# Substitutions in a minibinder against ribosomal protein bS16

The starting design is a 65-residue minibinder whose two helices lie against bacterial small ribosomal subunit protein bS16. All structures and effects described here are computed, not measured.

Target: MAVKIRLKRMGSKRNPFYRIVVADSRSPRDGRSIEQIGTYNPVVNPVEVKIDEEKALDWMSKGAKPSDTVRNLFSNEGIMKKFHEQKNSK

Starting design: SEEEVGEMEERAVLRLMGLRKEAAQLGSPEARERMFRYVVEQFYEALEVIDRLRAEARREAAAAQ

Helix 1 covers the target's L7, Y18, Y40 and T69, while helix 2 follows the target loops carrying R14 and V43. Each candidate is compared with the parent, the best design so far. Substitutions always refer to the binder.

## Candidate 1: E7->V, L16->Y, F36->Y

E7 grazes target R29, L16 rests on target P42, and F36 covers target V43, V44 and N45. Do these substitutions help or hinder predicted binding?

Result: Neither, really. The new tyrosines hydrogen-bond to the backbone of target P42 and V43, perhaps offsetting lost packing around V43.

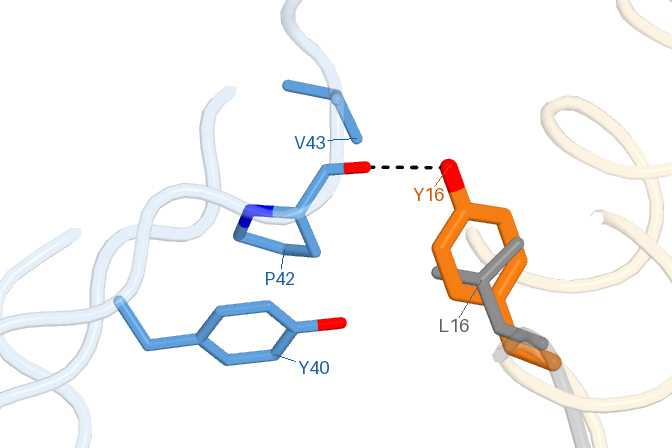
L16->Y near target Y40, P42 and V43, with the old side chain gray, the new one orange and target residues blue. Each close-up shows one of several predicted models, with close polar atoms joined by dashes; some don't hold up in repeat predictions, and the text doesn't count them.

## Candidate 2: L14->M

L14 lies against target T69 and N72. Is it correct to say that methionine outperforms it in predicted binding?

Result: No, it is on par. M14 keeps those contacts and reaches target D68, to no evident benefit.

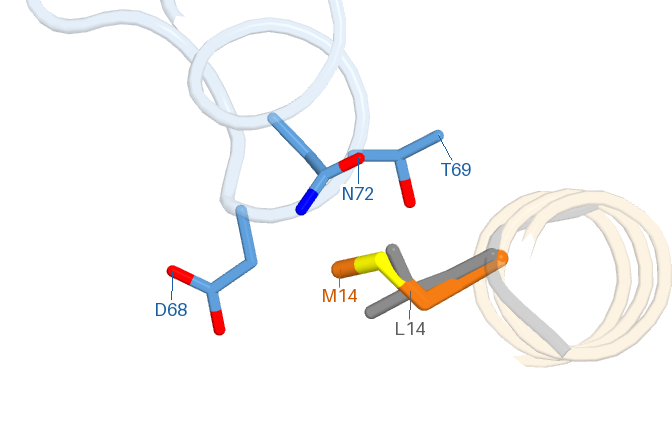
L14->M beside target D68, T69 and N72.

## Candidate 3: E33->F

E33, on helix 2, has no lasting target contact. Would phenylalanine improve the binder?

Result: Probably not; the prediction looks unchanged. The ring finds no partner either.

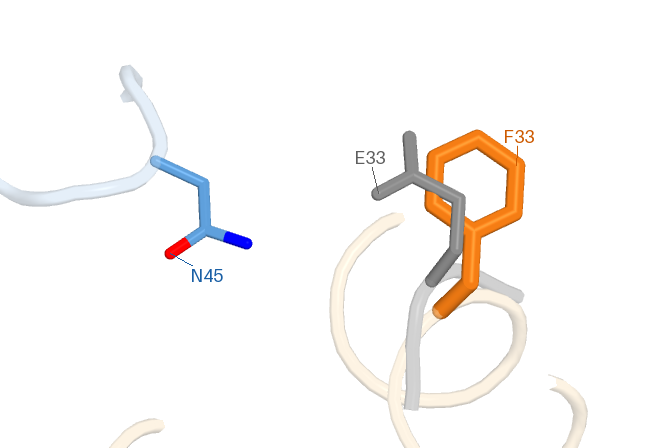
E33->F near target N45.

## Candidate 4: Y44->L

Y44, on helix 2, rests against target R14 and P16 and hydrogen-bonds to the R14 backbone. Does leucine enhance predicted binding?

Result: Yes, and this becomes the parent. L44 keeps the packing without the hydrogen bond, and binder R20 gains contact with target V47. A smaller nonpolar side chain may fit this loop more comfortably.

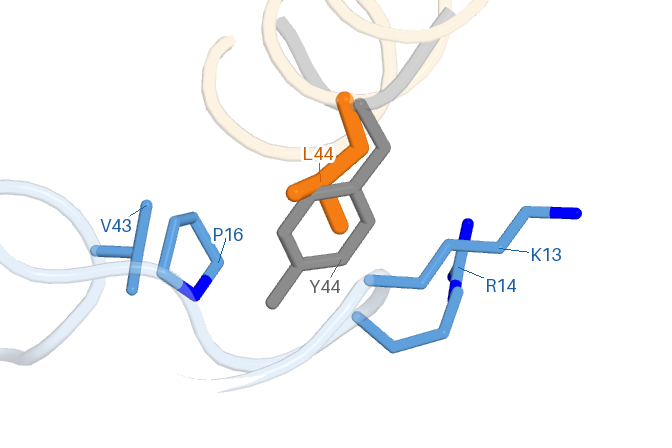
Y44->L with target K13, R14, P16 and V43.

## Candidate 5: E2->D, E9->L, E10->D

E2 sits near the like-charged target D30. E9 pairs with target R9 and hydrogen-bonds to target Y18. E10 pairs with target R29 and hydrogen-bonds to target L7, S67 and T69. What is the verdict on predicted binding?

Result: A severe hindrance, leaving the binder's placement uncertain. Leucine cannot form a salt bridge and aspartate has less reach, so either could be responsible.

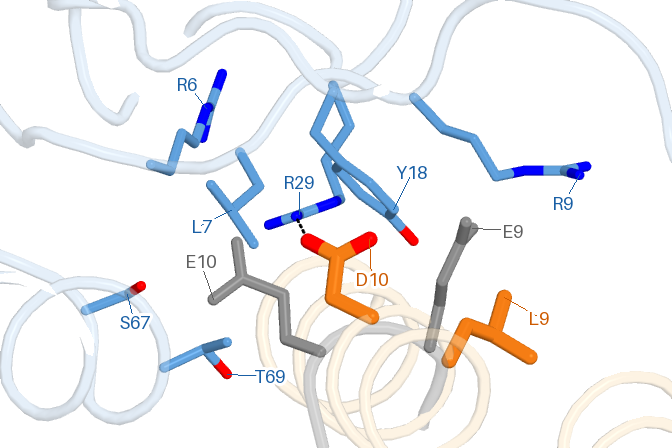
E10->D and E9->L with target L7, R9, Y18, R29, S67 and T69.

## Candidate 6: L16->F, R20->V, F36->M

L16 touches target P42, R20 hydrogen-bonds to target P42, V44 and N45, and F36 covers that same loop. Is this candidate predicted to outperform the parent?

Result: No, it underperforms. F16 still touches P42, but V20 and M36 lose contact, and binder V40 and F43 leave target V43. Their combined retreat from the loop probably explains the decline.

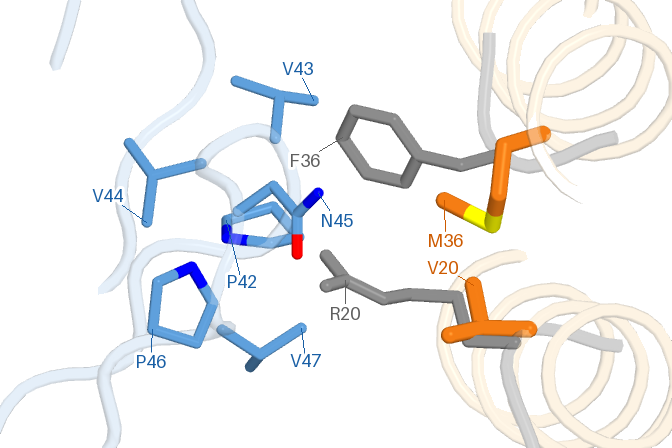
R20->V and F36->M beside the target stretch from P42 to V47.

## Candidate 7: G6->D, L14->N, R20->A

G6 skims target R29, L14 meets target T69 and N72, and R20 bonds to the target's P42 loop. Would these substitutions make a better binder?

Result: Probably not; predicted binding looks unchanged. D6 and A20 have no stable partners, while N14 hydrogen-bonds to target N72 and binder E33 to target N45. R20 appears dispensable, at least in this combination.

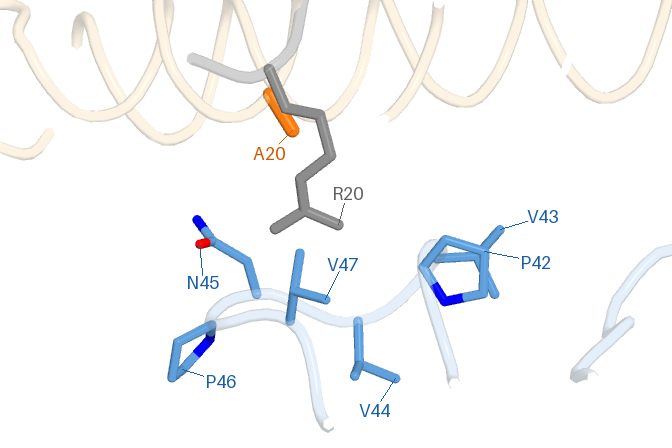
R20->A beside the target stretch from P42 to V47.

## Candidate 8: E10->L, M17->A, E33->N

E10 bonds to target L7, R29, S67 and T69. M17 nestles among target Y40, T69, N72 and L73, and E33 brushes target N45. Is predicted binding enhanced?

Result: No, greatly diminished. L10 and A17 keep only glancing contacts, and binder V13 leaves target L7. Losing a polar network and nonpolar bulk together is the likely cause.

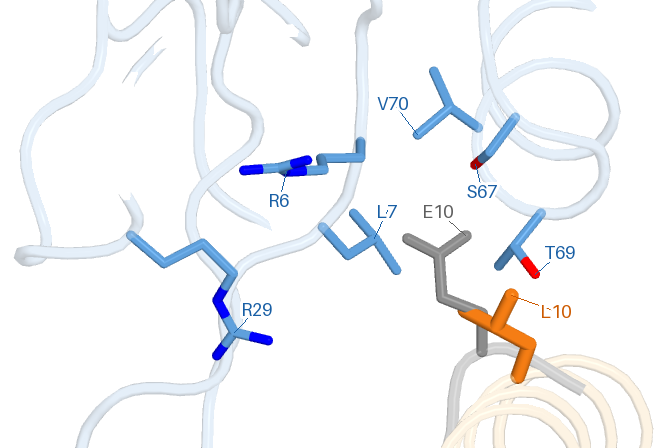
E10->L with target L7, R29, S67 and T69.

## Candidate 9: L14->Y, M17->S, E41->W

L14 and M17 share the target surface around T69 and N72, while E41 forms a salt bridge with target R14. A predicted help, a hindrance, or neither?

Result: A hindrance. Y14 retains only N72, S17 hardly reaches the target, and W41 loses the bridge. Shrinking binder position 17 again accompanies a decline, though it is not isolated.

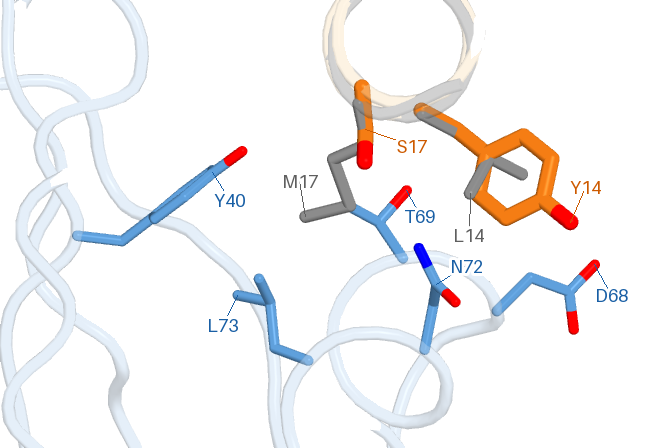
M17->S and L14->Y with target Y40, T69, N72 and L73.

## Candidate 10: R20->Q, K21->I, E48->F

R20 bonds to the target's P42 loop, K21 hydrogen-bonds to target N76, and E48 leans on target K13. Should this candidate outperform the parent?

Result: No, predicted performance is on par. Q20 keeps the backbone bond to P42, while I21 and F48 disengage. The lost contacts seem peripheral, although new bonds from binder E10 to target D68 and T69 may compensate.

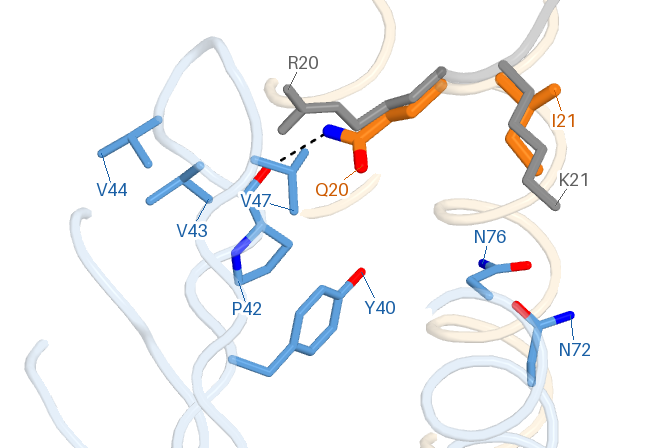
R20->Q and K21->I with target P42, V44, N72 and N76.

## Candidate 11: A31->E

A31, on helix 2, makes no steady contact with the target. Would glutamate make the binder better?

Result: Probably not; the prediction stays level. The added charge has no target partner.

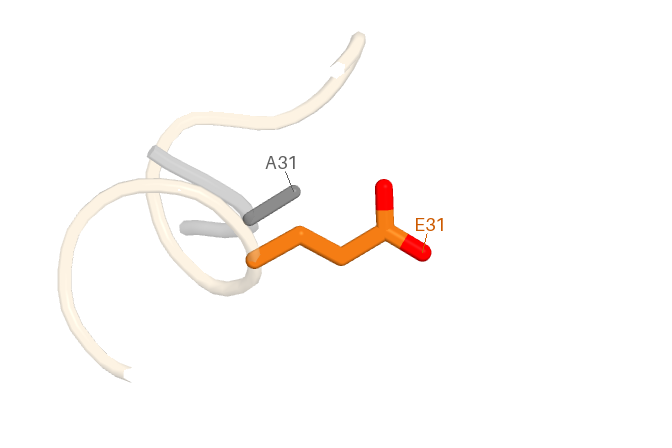
A31->E, with no target residue close enough to show.

## Candidate 12: R11->T, V13->I, D51->E

R11 grazes target T69, V13 fits among target L7, Y18, Y40 and T69, and D51 pairs with target R9. Do these substitutions enhance predicted binding?

Result: No, they diminish it. T11 loses contact, while E51 keeps its bridge. I13 loses target Y40, and binder E10 leaves target L7, suggesting that isoleucine's extra carbon may disturb a snug fit.

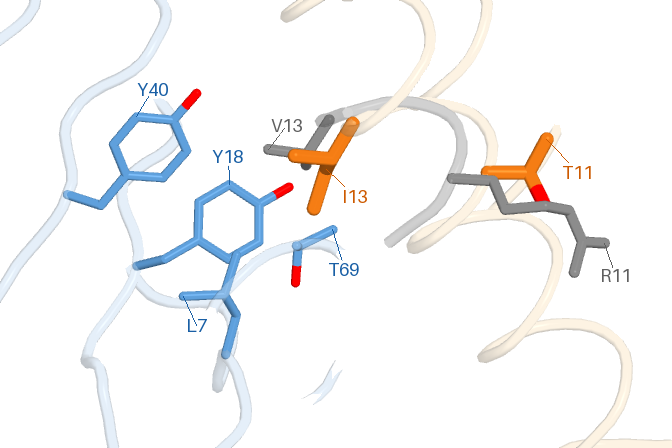
V13->I and R11->T with target L7, Y18, Y40 and T69.

## Candidate 13: E3->Q

E3 forms a salt bridge with target R29. Does neutralizing it help or hinder predicted binding?

Result: Neither, really. Binder positions 3 and 10 both lose their bridges to R29, so that pairing appears optional.

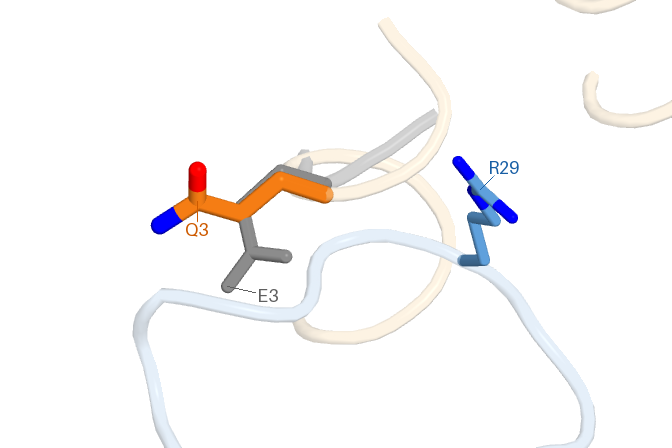
E3->Q near target R29.

## Candidate 14: E7->D, L14->M, F43->K

E7 brushes target R29, L14 meets target T69 and N72, and F43 rests against target Y18 and V43. Is this candidate predicted to beat the parent?

Result: No, it falls far short, with no reliable binding position. L14->M was neutral alone and E7 has little contact, so suspicion falls on F43->K, which puts a charge against a largely nonpolar patch.

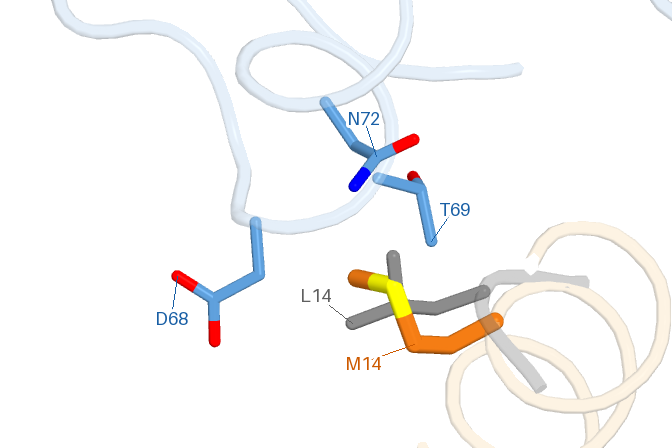
L14->M beside target D68, T69 and N72.

## Candidate 15: G6->D, V39->L, E48->D

G6 skims target R29, V39 has no lasting target contact, and E48 leans on target K13. Would these substitutions improve the binder?

Result: Probably, yes; predicted binding improves, making this the parent. D6 takes over from binder E3 in pairing with R29, L39 stays clear of the target, and D48 only brushes K13. The new bridge may help, but G6->D also appeared in a neutral candidate, so the credit is uncertain.

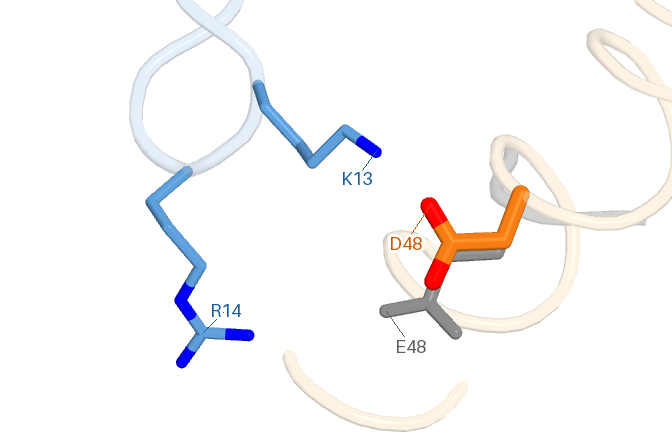
E48->D with target K13 and R14.

## Candidate 16: E3->D, E10->F, V40->E

E3 now lacks a partner, E10 hydrogen-bonds to target L7, S67 and T69, and V40 touches target V43. Is predicted binding enhanced?

Result: No, sharply diminished. F10 touches L7 but keeps only its backbone bond to T69, and E40 sets a charge against nonpolar V43. Both plausibly cost something.

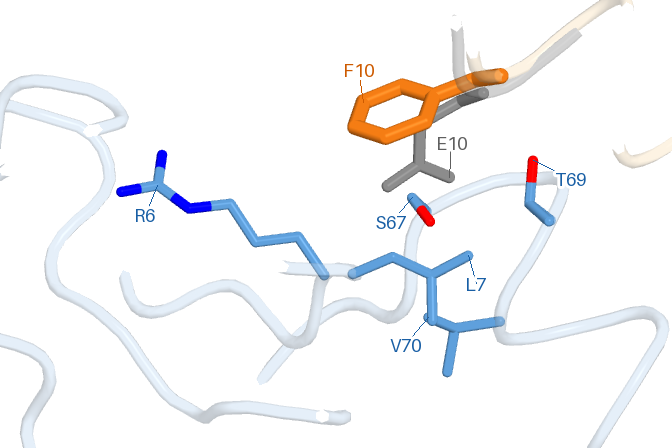
E10->F with target L7, S67 and T69.

## Candidate 17: V49->I

V49, on helix 2, has no stable target contact. What is the predicted verdict on isoleucine?

Result: Neither help nor hindrance. I49 likewise stays out of the interface.

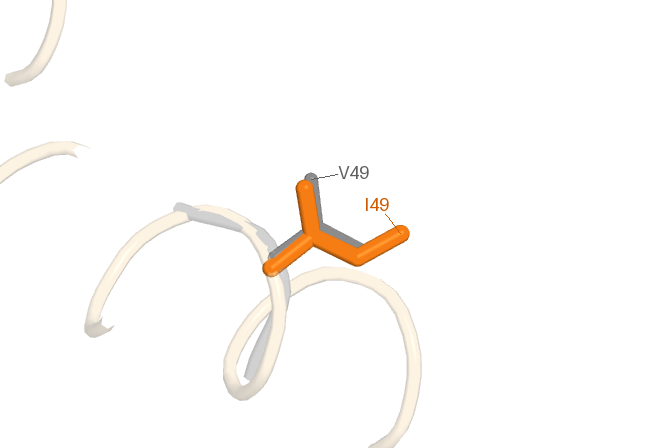
V49->I, with no target residue close enough to show.

## Candidate 18: E4->I, A31->E, Q42->R

None of these residues touches the target consistently. Is the candidate predicted to outperform the parent?

Result: Yes, and it becomes the parent. The new side chains make no steady target contact either, and A31->E was neutral alone, so contacts do not explain the gain.

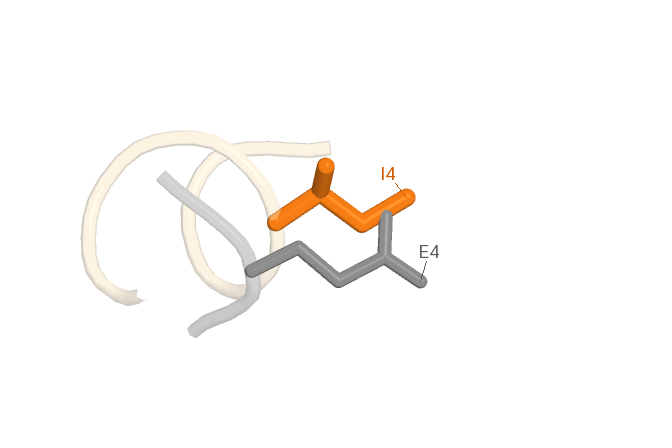
E4->I, with no target residue close enough to show.

## The best design

Candidate 18 is the best overall, with a confidently modelled interface and far better predicted binding than the start. It carries E4->I, G6->D, A31->E, V39->L, Q42->R, Y44->L and E48->D. In this model, binder D48 pairs with target K13, and binder D6 simply rests against target R29.

Final design: SEEIVDEMEERAVLRLMGLRKEAAQLGSPEERERMFRYLVERFLEALDVIDRLRAEARREAAAAQ

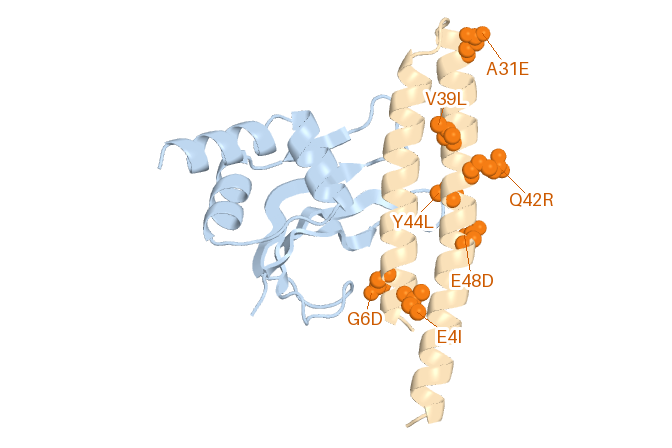
The final complex, with the target pale blue, the binder pale orange and substituted side chains as orange spheres.

## What bS16 wants from a binder

On helix 1, the predictions favor glutamate at binder position 10, hydrogen-bonding to target S67 and T69. Every candidate replacing it fares far worse, though always alongside other substitutions. They also favor compact V13 against target L7, Y18 and Y40, and long, nonpolar M17 against target Y40, N72 and L73.

On helix 2, they favor nonpolar F36, V40 and F43 around target V43, and leucine over tyrosine at binder position 44, the only gain traced to a single substitution. Acidic binder residues E9, E41, D48 and D51 complement the target's R9, R14 and K13, although their individual worth is unresolved.

Binder positions 14, 20 and 21 appear more forgiving. The predictions argue against removing E10's hydrogen bonds, enlarging V13, shrinking M17, or placing charge against target V43.